# Substitutions in a minibinder against pyocin activator protein PrtN

The target is pyocin activator protein PrtN, from Alteromonadaceae.

Target sequence: MNSTTLSLLAQFGSAIIPFTDVVEKYIEVSYDTAIKQVKAGDIELNIFRLGNRQSSPYLVHVDDLSALLEKKRKNAMESLKECARELASARGKR

Starting binder sequence: MSRKEREEARLVRRVLAFLEKIKRILEKLMLPGVEAENEFADEWEEVMISAIEALEEKGRISEENAEALKERAREIAEEAKERARRRAS

Folding the sequences together gives this model.
Amino acid sequence: MNSTTLSLLAQFGSAIIPFTDVVEKYIEVSYDTAIKQVKAGDIELNIFRLGNRQSSPYLVHVDDLSALLEKKRKNAMESLKECARELASARGKR
Amino acid sequence: MSRKEREEARLVRRVLAFLEKIKRILEKLMLPGVEAENEFADEWEEVMISAIEALEEKGRISEENAEALKERAREIAEEAKERARRRAS
Repeated sequence: MNSTTLSLLAQFGSAIIPFTDVVEKYIEVSYDTAIKQVKAGDIELNIFRLGNRQSSPYLVHVDDLSALLEKKRKNAMESLKECARELASARGKR
Repeated sequence: MSRKEREEARLVRRVLAFLEKIKRILEKLMLPGVEAENEFADEWEEVMISAIEALEEKGRISEENAEALKERAREIAEEAKERARRRAS
């Protein structure tokens, strides 16, 4: 179990997390918008319901949340390192 | 002044603009817990300090400008750590 998953388990206290809690902590849009973005594929996160009622809450497995956050962290750091390498090797224009 | 001085000034402005862009990225990055946020900020700081030192080693920027740029990178990392602590409270 990686450190990201351990941190999330400690933070939420469960391997199954209400999507409302995920949105509050990690997704900067309204809950209804977040659901639309997940369904559209804009947020790469599996959400599910255990029941078949419309009132059943959307849930997230901690492993899927961990993967999302790790991908965002990795992409951010890779972008920063690429830019830093370009600056370190930069030549004056003209 | 000299051609070398003009080239250095342009490079310093580019590095400063890059640092400010990173500051905005760090402001939007949300990681699980203060420890993860601090680790990311420290790694970013190390990457930027290394890049600035490489420019200084190549003679592209003066020691004085390199130190100022490194100080700015350290400030940005510390601000990110402080934001992470505030969000955790």

Every structure and outcome here comes from computational prediction, and none has been measured in the laboratory.

## 1. F18L

Q: What does F18L, in the binder's first helix, do to the starting design?

A: It is predicted to be neutral. Phe18 lies against the target's Cys83, Ala84 and Leu87, whereas the smaller leucine meets Glu86 and Leu87. The binder shifts, gaining contacts along its first helix and losing some along its second, which may even out. The starting design stays.

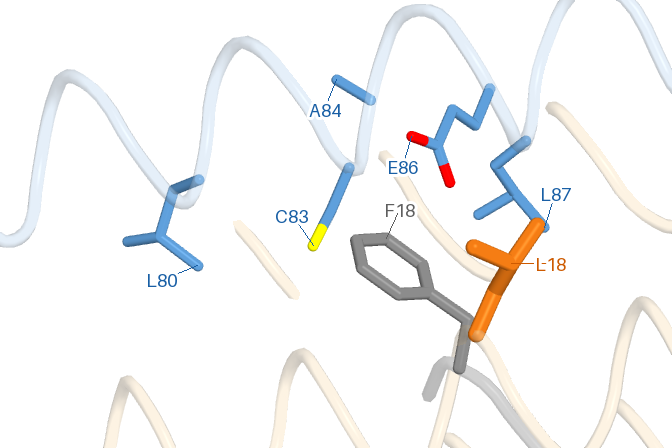
F18L, with the old side chain in gray, the new one in orange and target residues, including Cys83, Ala84 and Leu87, in blue. In every panel, a dashed line is a polar contact in that particular model; the text counts only contacts that most of the models share.

## 2. M30E

Q: How does the binder fare with M30E, in the loop after its first helix?

A: This substitution is predicted to be deleterious. Met30 rests against the target's Tyr26 and Glu28, but the candidate cannot be placed reliably, so its contacts are unknown. Repulsion between the new glutamate and the target's Glu28 is a plausible cause.

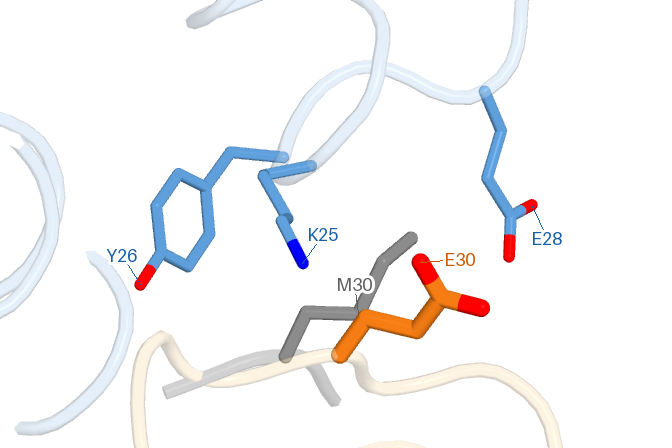
M30E laid onto the earlier design's pose, near the target's Lys25, Tyr26 and Glu28.

## 3. P32A

Q: What comes of P32A, in the same loop?

A: The effect is predicted to be neutral, and the starting design stays. Pro32 sits against the target's Thr4, Leu8 and Leu69. Alanine keeps Thr4 and Leu8 but loses Leu69, suggesting that a small nonpolar side chain can do much of the proline's job.

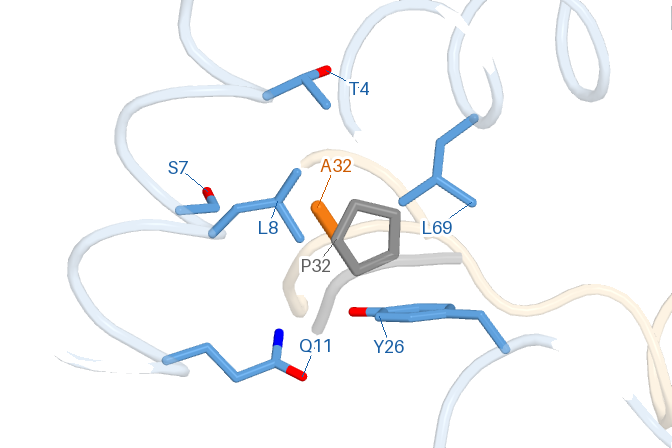
P32A beside the target's Thr4, Leu8 and Leu69.

## 4. F40L/R60M

Q: What happens with F40L/R60M, in the binder's second helix and the loop after it?

A: The pair is predicted to be deleterious. Phe40 covers the target's Arg73, Ala76, Met77 and Leu80, while Arg60 only grazes its Ala90. The candidate has no dependable modelled position. Losing the broad aromatic ring could be costly, but this comparison cannot separate the two substitutions.

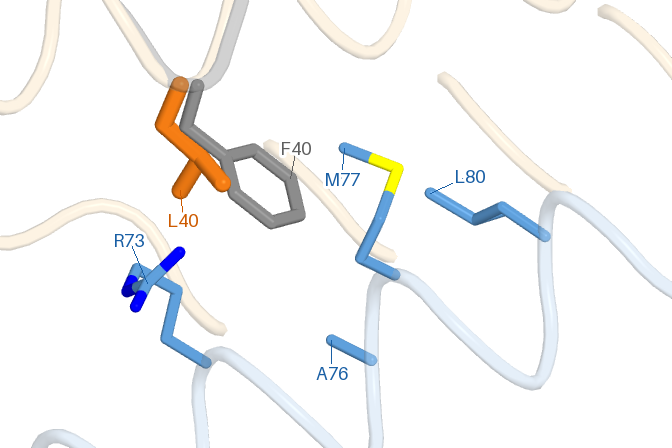
F40L laid onto the earlier design's pose, by the target's Arg73, Ala76, Met77 and Leu80.

## 5. M30K

Q: What does a lysine in the binder's first loop, M30K, do?

A: It is predicted to be beneficial, and this candidate becomes the best design so far. Like methionine, lysine has a long aliphatic stretch that lies against the target's Tyr26. Direct contact with the target's Glu28 is lost and no salt bridge appears. Still, a positive charge near that acid may help at a distance, which would fit the opposite result with glutamate.

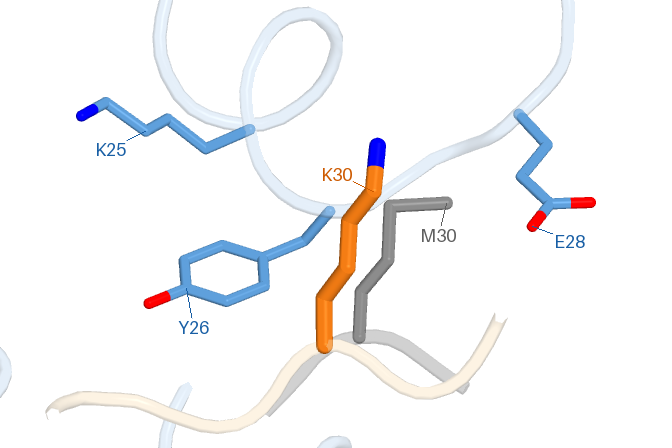
M30K near the target's Lys25, Tyr26 and Glu28.

## 6. K21L

Q: With Lys30 in place, what does K21L in the first helix change?

A: Very little, as it is predicted to be neutral. Neither lysine nor leucine touches the target consistently, so the added hydrophobic surface seems to have no partner. Lys21 stays.

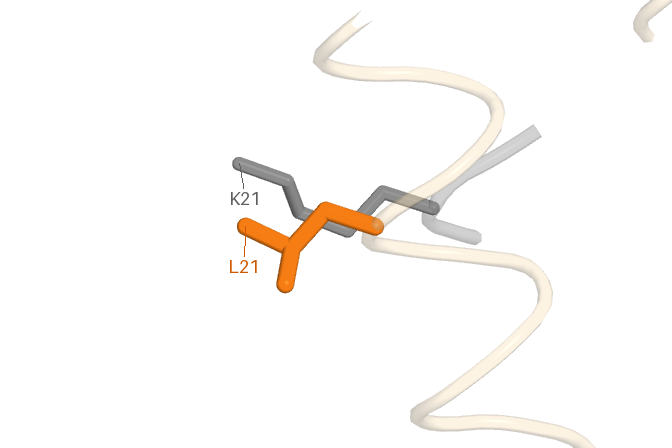
K21L, with no target residue close enough to be drawn.

## 7. F40W

Q: How does F40W, a larger ring in the second helix, fare?

A: Tryptophan is predicted to be deleterious. It meets the target's Arg73, Ala76 and Met77, just as phenylalanine does in the best design so far. Further along, however, the binder's Glu43 loses its salt bridge to the target's Lys81, and the binder's Ala51 parts from the target's Ala84. The extra bulk may disturb how the helix sits.

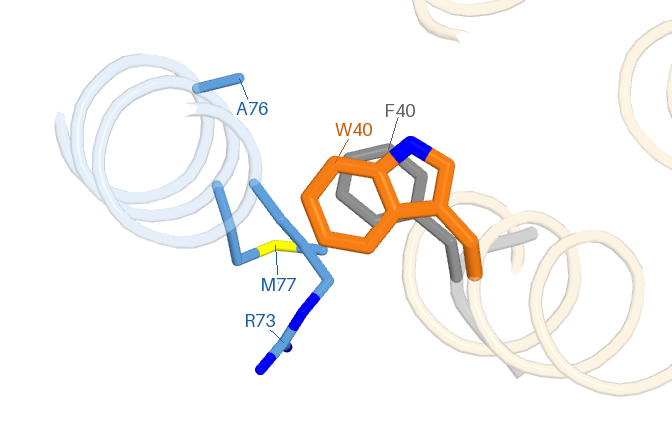
F40W against the target's Arg73, Ala76 and Met77.

## 8. I22G

Q: What follows from I22G, which removes a side chain from the first helix?

A: The substitution is predicted to be beneficial, and it joins M30K in the best design so far. Ile22 presses against the target's Leu80, which glycine scarcely reaches. The binder's Leu55 gains the target's Leu87, while the binder's Phe18 loses the target's Ala84. Glycine usually destabilizes a helix, and these contacts do not clearly explain the gain; the freed space may let the binder settle differently.

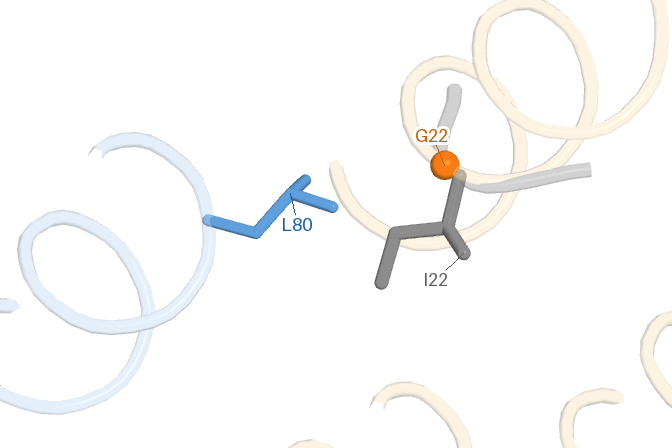
I22G beside the target's Leu80.

## 9. A51Y/R60N

Q: What is the effect of A51Y/R60N, in the second helix and the following loop?

A: Together they are predicted to be strongly deleterious. Tyrosine keeps Ala51's contact with the target's Ala84 and adds Ala88, while Asn60 meets the target's Arg91, which Arg60 only brushes. The binder's Lys30 also gains a salt bridge to the target's Glu28. Yet the binder's Leu55 loses the target's Leu87 and Ala88, and Glu43 loses packing against the target's Lys81. A large ring might wedge the helices apart, though neither substitution is tested alone.

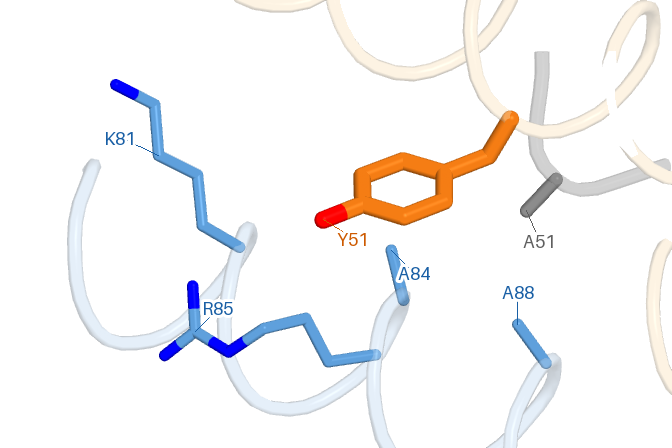
A51Y near the target's Lys81, Ala84, Arg85 and Ala88.

## 10. F40L

Q: What does F40L do as a single substitution in the second helix?

A: The predicted effect is strongly deleterious. Phe40 spans the target's Arg73, Ala76, Met77 and Leu80, but leucine holds only Met77. The binder's Glu43 also loses packing against the target's Lys81. Being hydrophobic is apparently not enough here, since leucine lacks the ring's flat, wide surface.

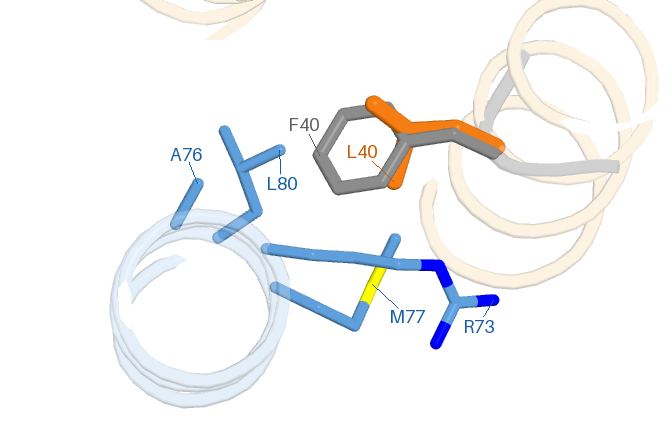
F40L facing the target's Arg73, Ala76, Met77 and Leu80.

## 11. L29F/P32S

Q: How does the binder's first loop take L29F/P32S?

A: This candidate is predicted to be strongly deleterious. Phe29 settles against the target's Lys72, Arg73 and Ala76, which Leu29 hardly reaches. Ser32 keeps the target's Thr4 and Leu8 but loses the proline's contacts with Ser7 and Leu69. The target's Leu80 trades the binder's Ile25 and Phe40 for Phe18. Crowding by the new ring or a polar hydroxyl among leucines could each be responsible.

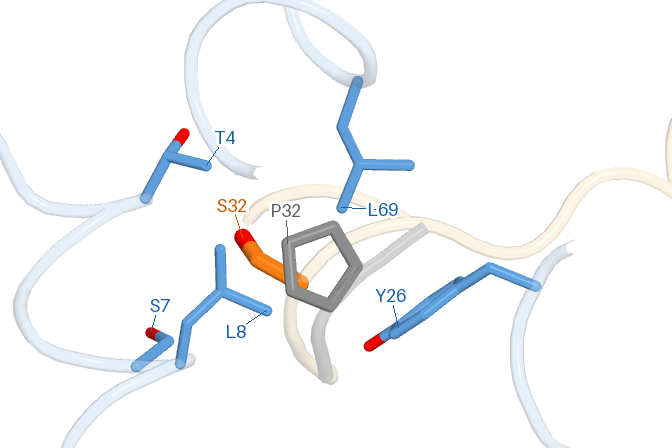
P32S by the target's Thr4, Ser7, Leu8 and Leu69.

## 12. E39D

Q: Does shortening an acid in the second helix, E39D, matter?

A: It is predicted to be neutral, so Glu39 stays. Neither side chain has a lasting contact with the target, and the charge is unchanged. The binder's Phe18 picks up the target's Leu80 and Ala84, without apparent benefit.

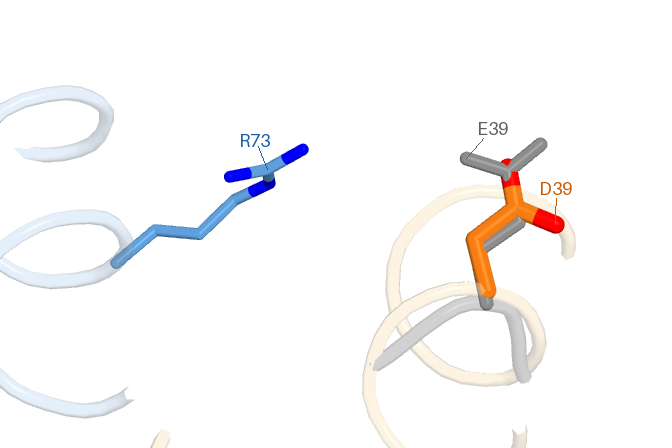
E39D near the target's Arg73.

## 13. L31W

Q: What does L31W do in the binder's first loop?

A: Tryptophan here is predicted to be strongly deleterious. Leu31 lies against the target's Arg73, and tryptophan keeps that contact while adding Leu69. The contacts alone do not explain the drop, though a bulky ring may be hard for this loop to accommodate.

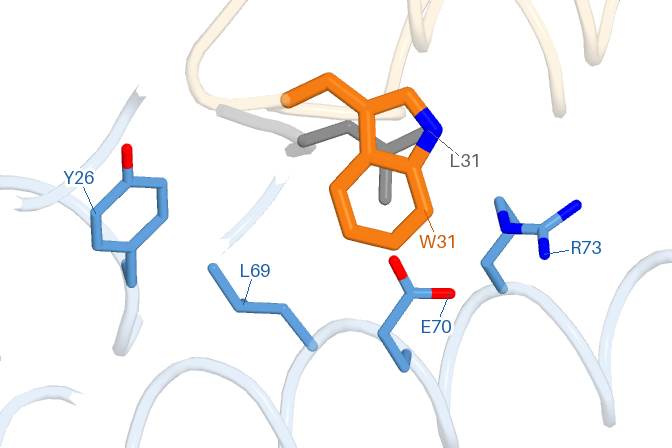
L31W among the target's Tyr26, Leu69, Glu70 and Arg73.

## 14. K28F/L31F

Q: What about K28F/L31F, at the end of the first helix and in the loop?

A: The combination is predicted to be deleterious. The binder's Phe28 lies against the target's Glu28, which lysine only skims, and Phe31 keeps leucine's contact with the target's Arg73. The binder's Glu39 even gains a salt bridge to that arginine. Losing a positive charge near an acid could hurt, as could a ring at position 31, but the two cannot be told apart.

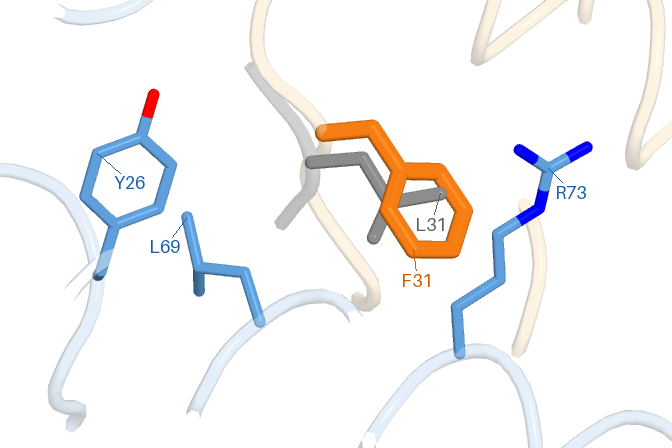
L31F near the target's Tyr26, Leu69 and Arg73.

## 15. E43I

Q: How does E43I, a hydrophobic side chain for an acid in the second helix, fare?

A: The prediction is strongly deleterious. Glu43 lies along the target's Met77 and Lys81 and forms a salt bridge with the lysine. Isoleucine retains only Met77, and the binder's Leu55 loses the target's Ala88. The charge pair probably helps hold this helix in position.

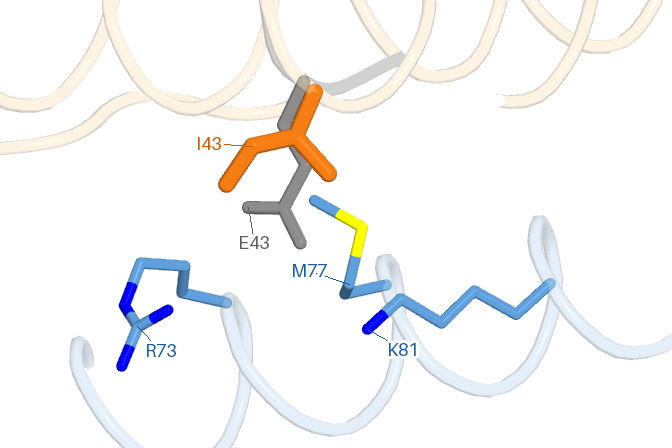
E43I by the target's Arg73, Met77 and Lys81.

## 16. M48L

Q: What results from M48L, further along the second helix?

A: This exchange is predicted to be neutral, and Met48 stays. Methionine only grazes the target's Ala84 and Leu87, and leucine makes no consistent contact. Small gains for the binder's Arg14 and Phe18 come with losses for its Phe40 and Glu43. Position 48 seems peripheral to the interface.

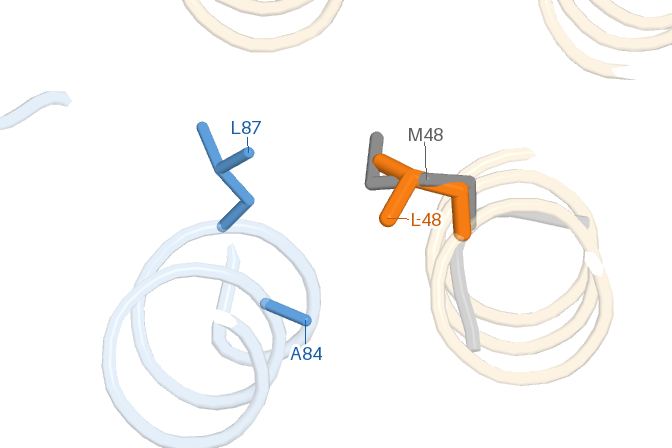
M48L near the target's Ala84 and Leu87.

## 17. P32Y

Q: What happens when the loop proline becomes tyrosine, P32Y?

A: The candidate is predicted to be strongly deleterious. Tyrosine keeps the target's Thr4, Leu8 and Leu69, loses Ser7, and forms hydrogen bonds to Thr4 and Glu70. These richer contacts do not account for the result. Since alanine is tolerated earlier, the site may prefer a compact nonpolar residue.

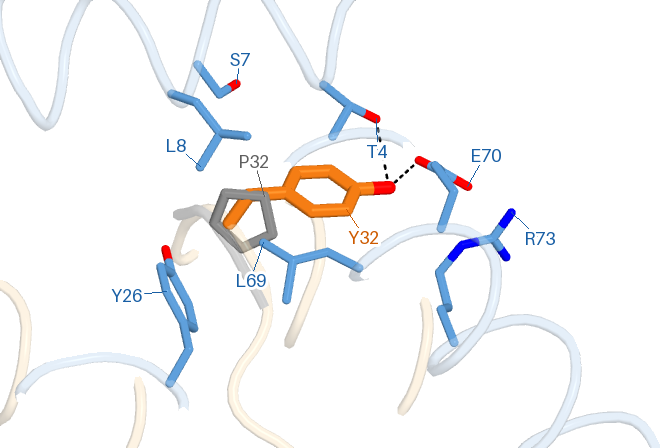
P32Y among the target's Thr4, Ser7, Leu8, Leu69 and Glu70.

## 18. F40I

Q: How does a branched side chain, F40I, do in the second helix?

A: Isoleucine is predicted to be strongly deleterious. It retains the target's Arg73 and Met77 but loses Ala76 and Leu80. The binder's first helix gains contacts, while its Lys30, Val47 and Ala51 part from the target's Tyr26, Lys81 and Ala84, respectively. Taken with leucine and tryptophan, this suggests that the site needs phenylalanine's particular size and shape.

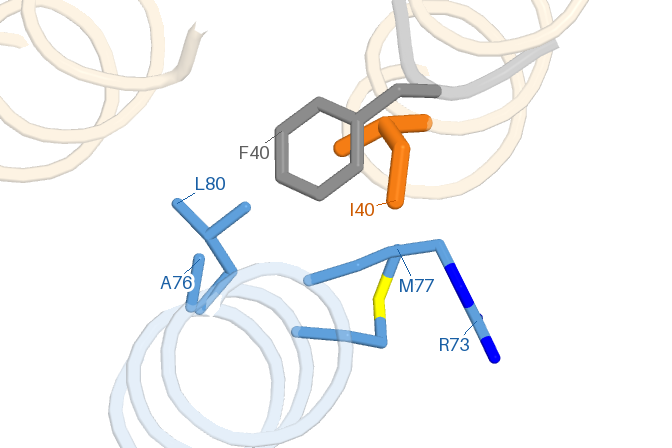
F40I facing the target's Arg73, Ala76, Met77 and Leu80.

## 19. L11A/F18L

Q: What do two smaller side chains in the first helix, L11A/F18L, do?

A: The pair is predicted to be beneficial and gives the best design so far. Ala11 gives up leucine's glancing contact with the target's Leu87. Leu18 touches the target's Cys83 and Ala84, where Phe18 touches Cys83 and Leu87, and the binder's Lys21 now reaches the target's Leu80. Less bulk may let the helix sit closer. F18L alone is neutral in the starting design, but the background has since changed, so neither substitution can take the credit.

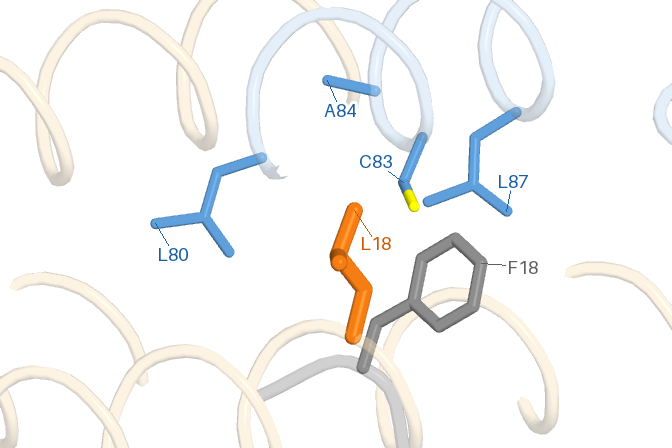
F18L by the target's Leu80, Cys83, Ala84 and Leu87.

## What the predictions favor against PrtN

The best design overall carries L11A/F18L/I22G/M30K. It is predicted to be a large improvement on the start, with a confidently modelled interface.

Final binder sequence: MSRKEREEARAVRRVLALLEKGKRILEKLKLPGVEAENEFADEWEEVMISAIEALEEKGRISEENAEALKERAREIAEEAKERARRRAS

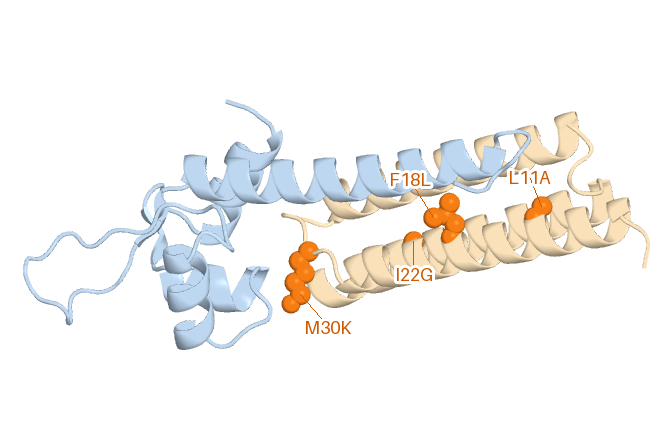
The whole final complex, with the target in pale blue, the binder in pale orange and side chains that differ from the start as orange spheres.

The target's helix from Arg73 to Ala88 carries most of the interface. Facing it, the predictions favor phenylalanine at binder position 40, over Arg73, Ala76 and Met77, and glutamate at 43, which in the final design forms salt bridges with both Arg73 and Lys81. The binder's Trp44, Val47 and Leu55 add hydrophobic contacts, and its Lys58 hydrogen-bonds to the backbone of the target's Ala88, though none of these is varied.

In the binder's loop, the predictions favor lysine at 30 beside the target's Tyr26 and Glu28, leucine at 31 against its Arg73, and a compact nonpolar residue at 32, by its Thr4 and Leu8. In the first helix they favor less bulk, with glycine at 22 and the pairing of Ala11 with Leu18.

The changes to avoid are an acid at binder position 30, large rings at 31 and 32, leucine, isoleucine or tryptophan at 40, and loss of the acid at 43. A ring at 51 is also suspect, though it is tested only in a pair. Against this target, added contacts often accompany a poorer prediction, and fit appears to matter more than size.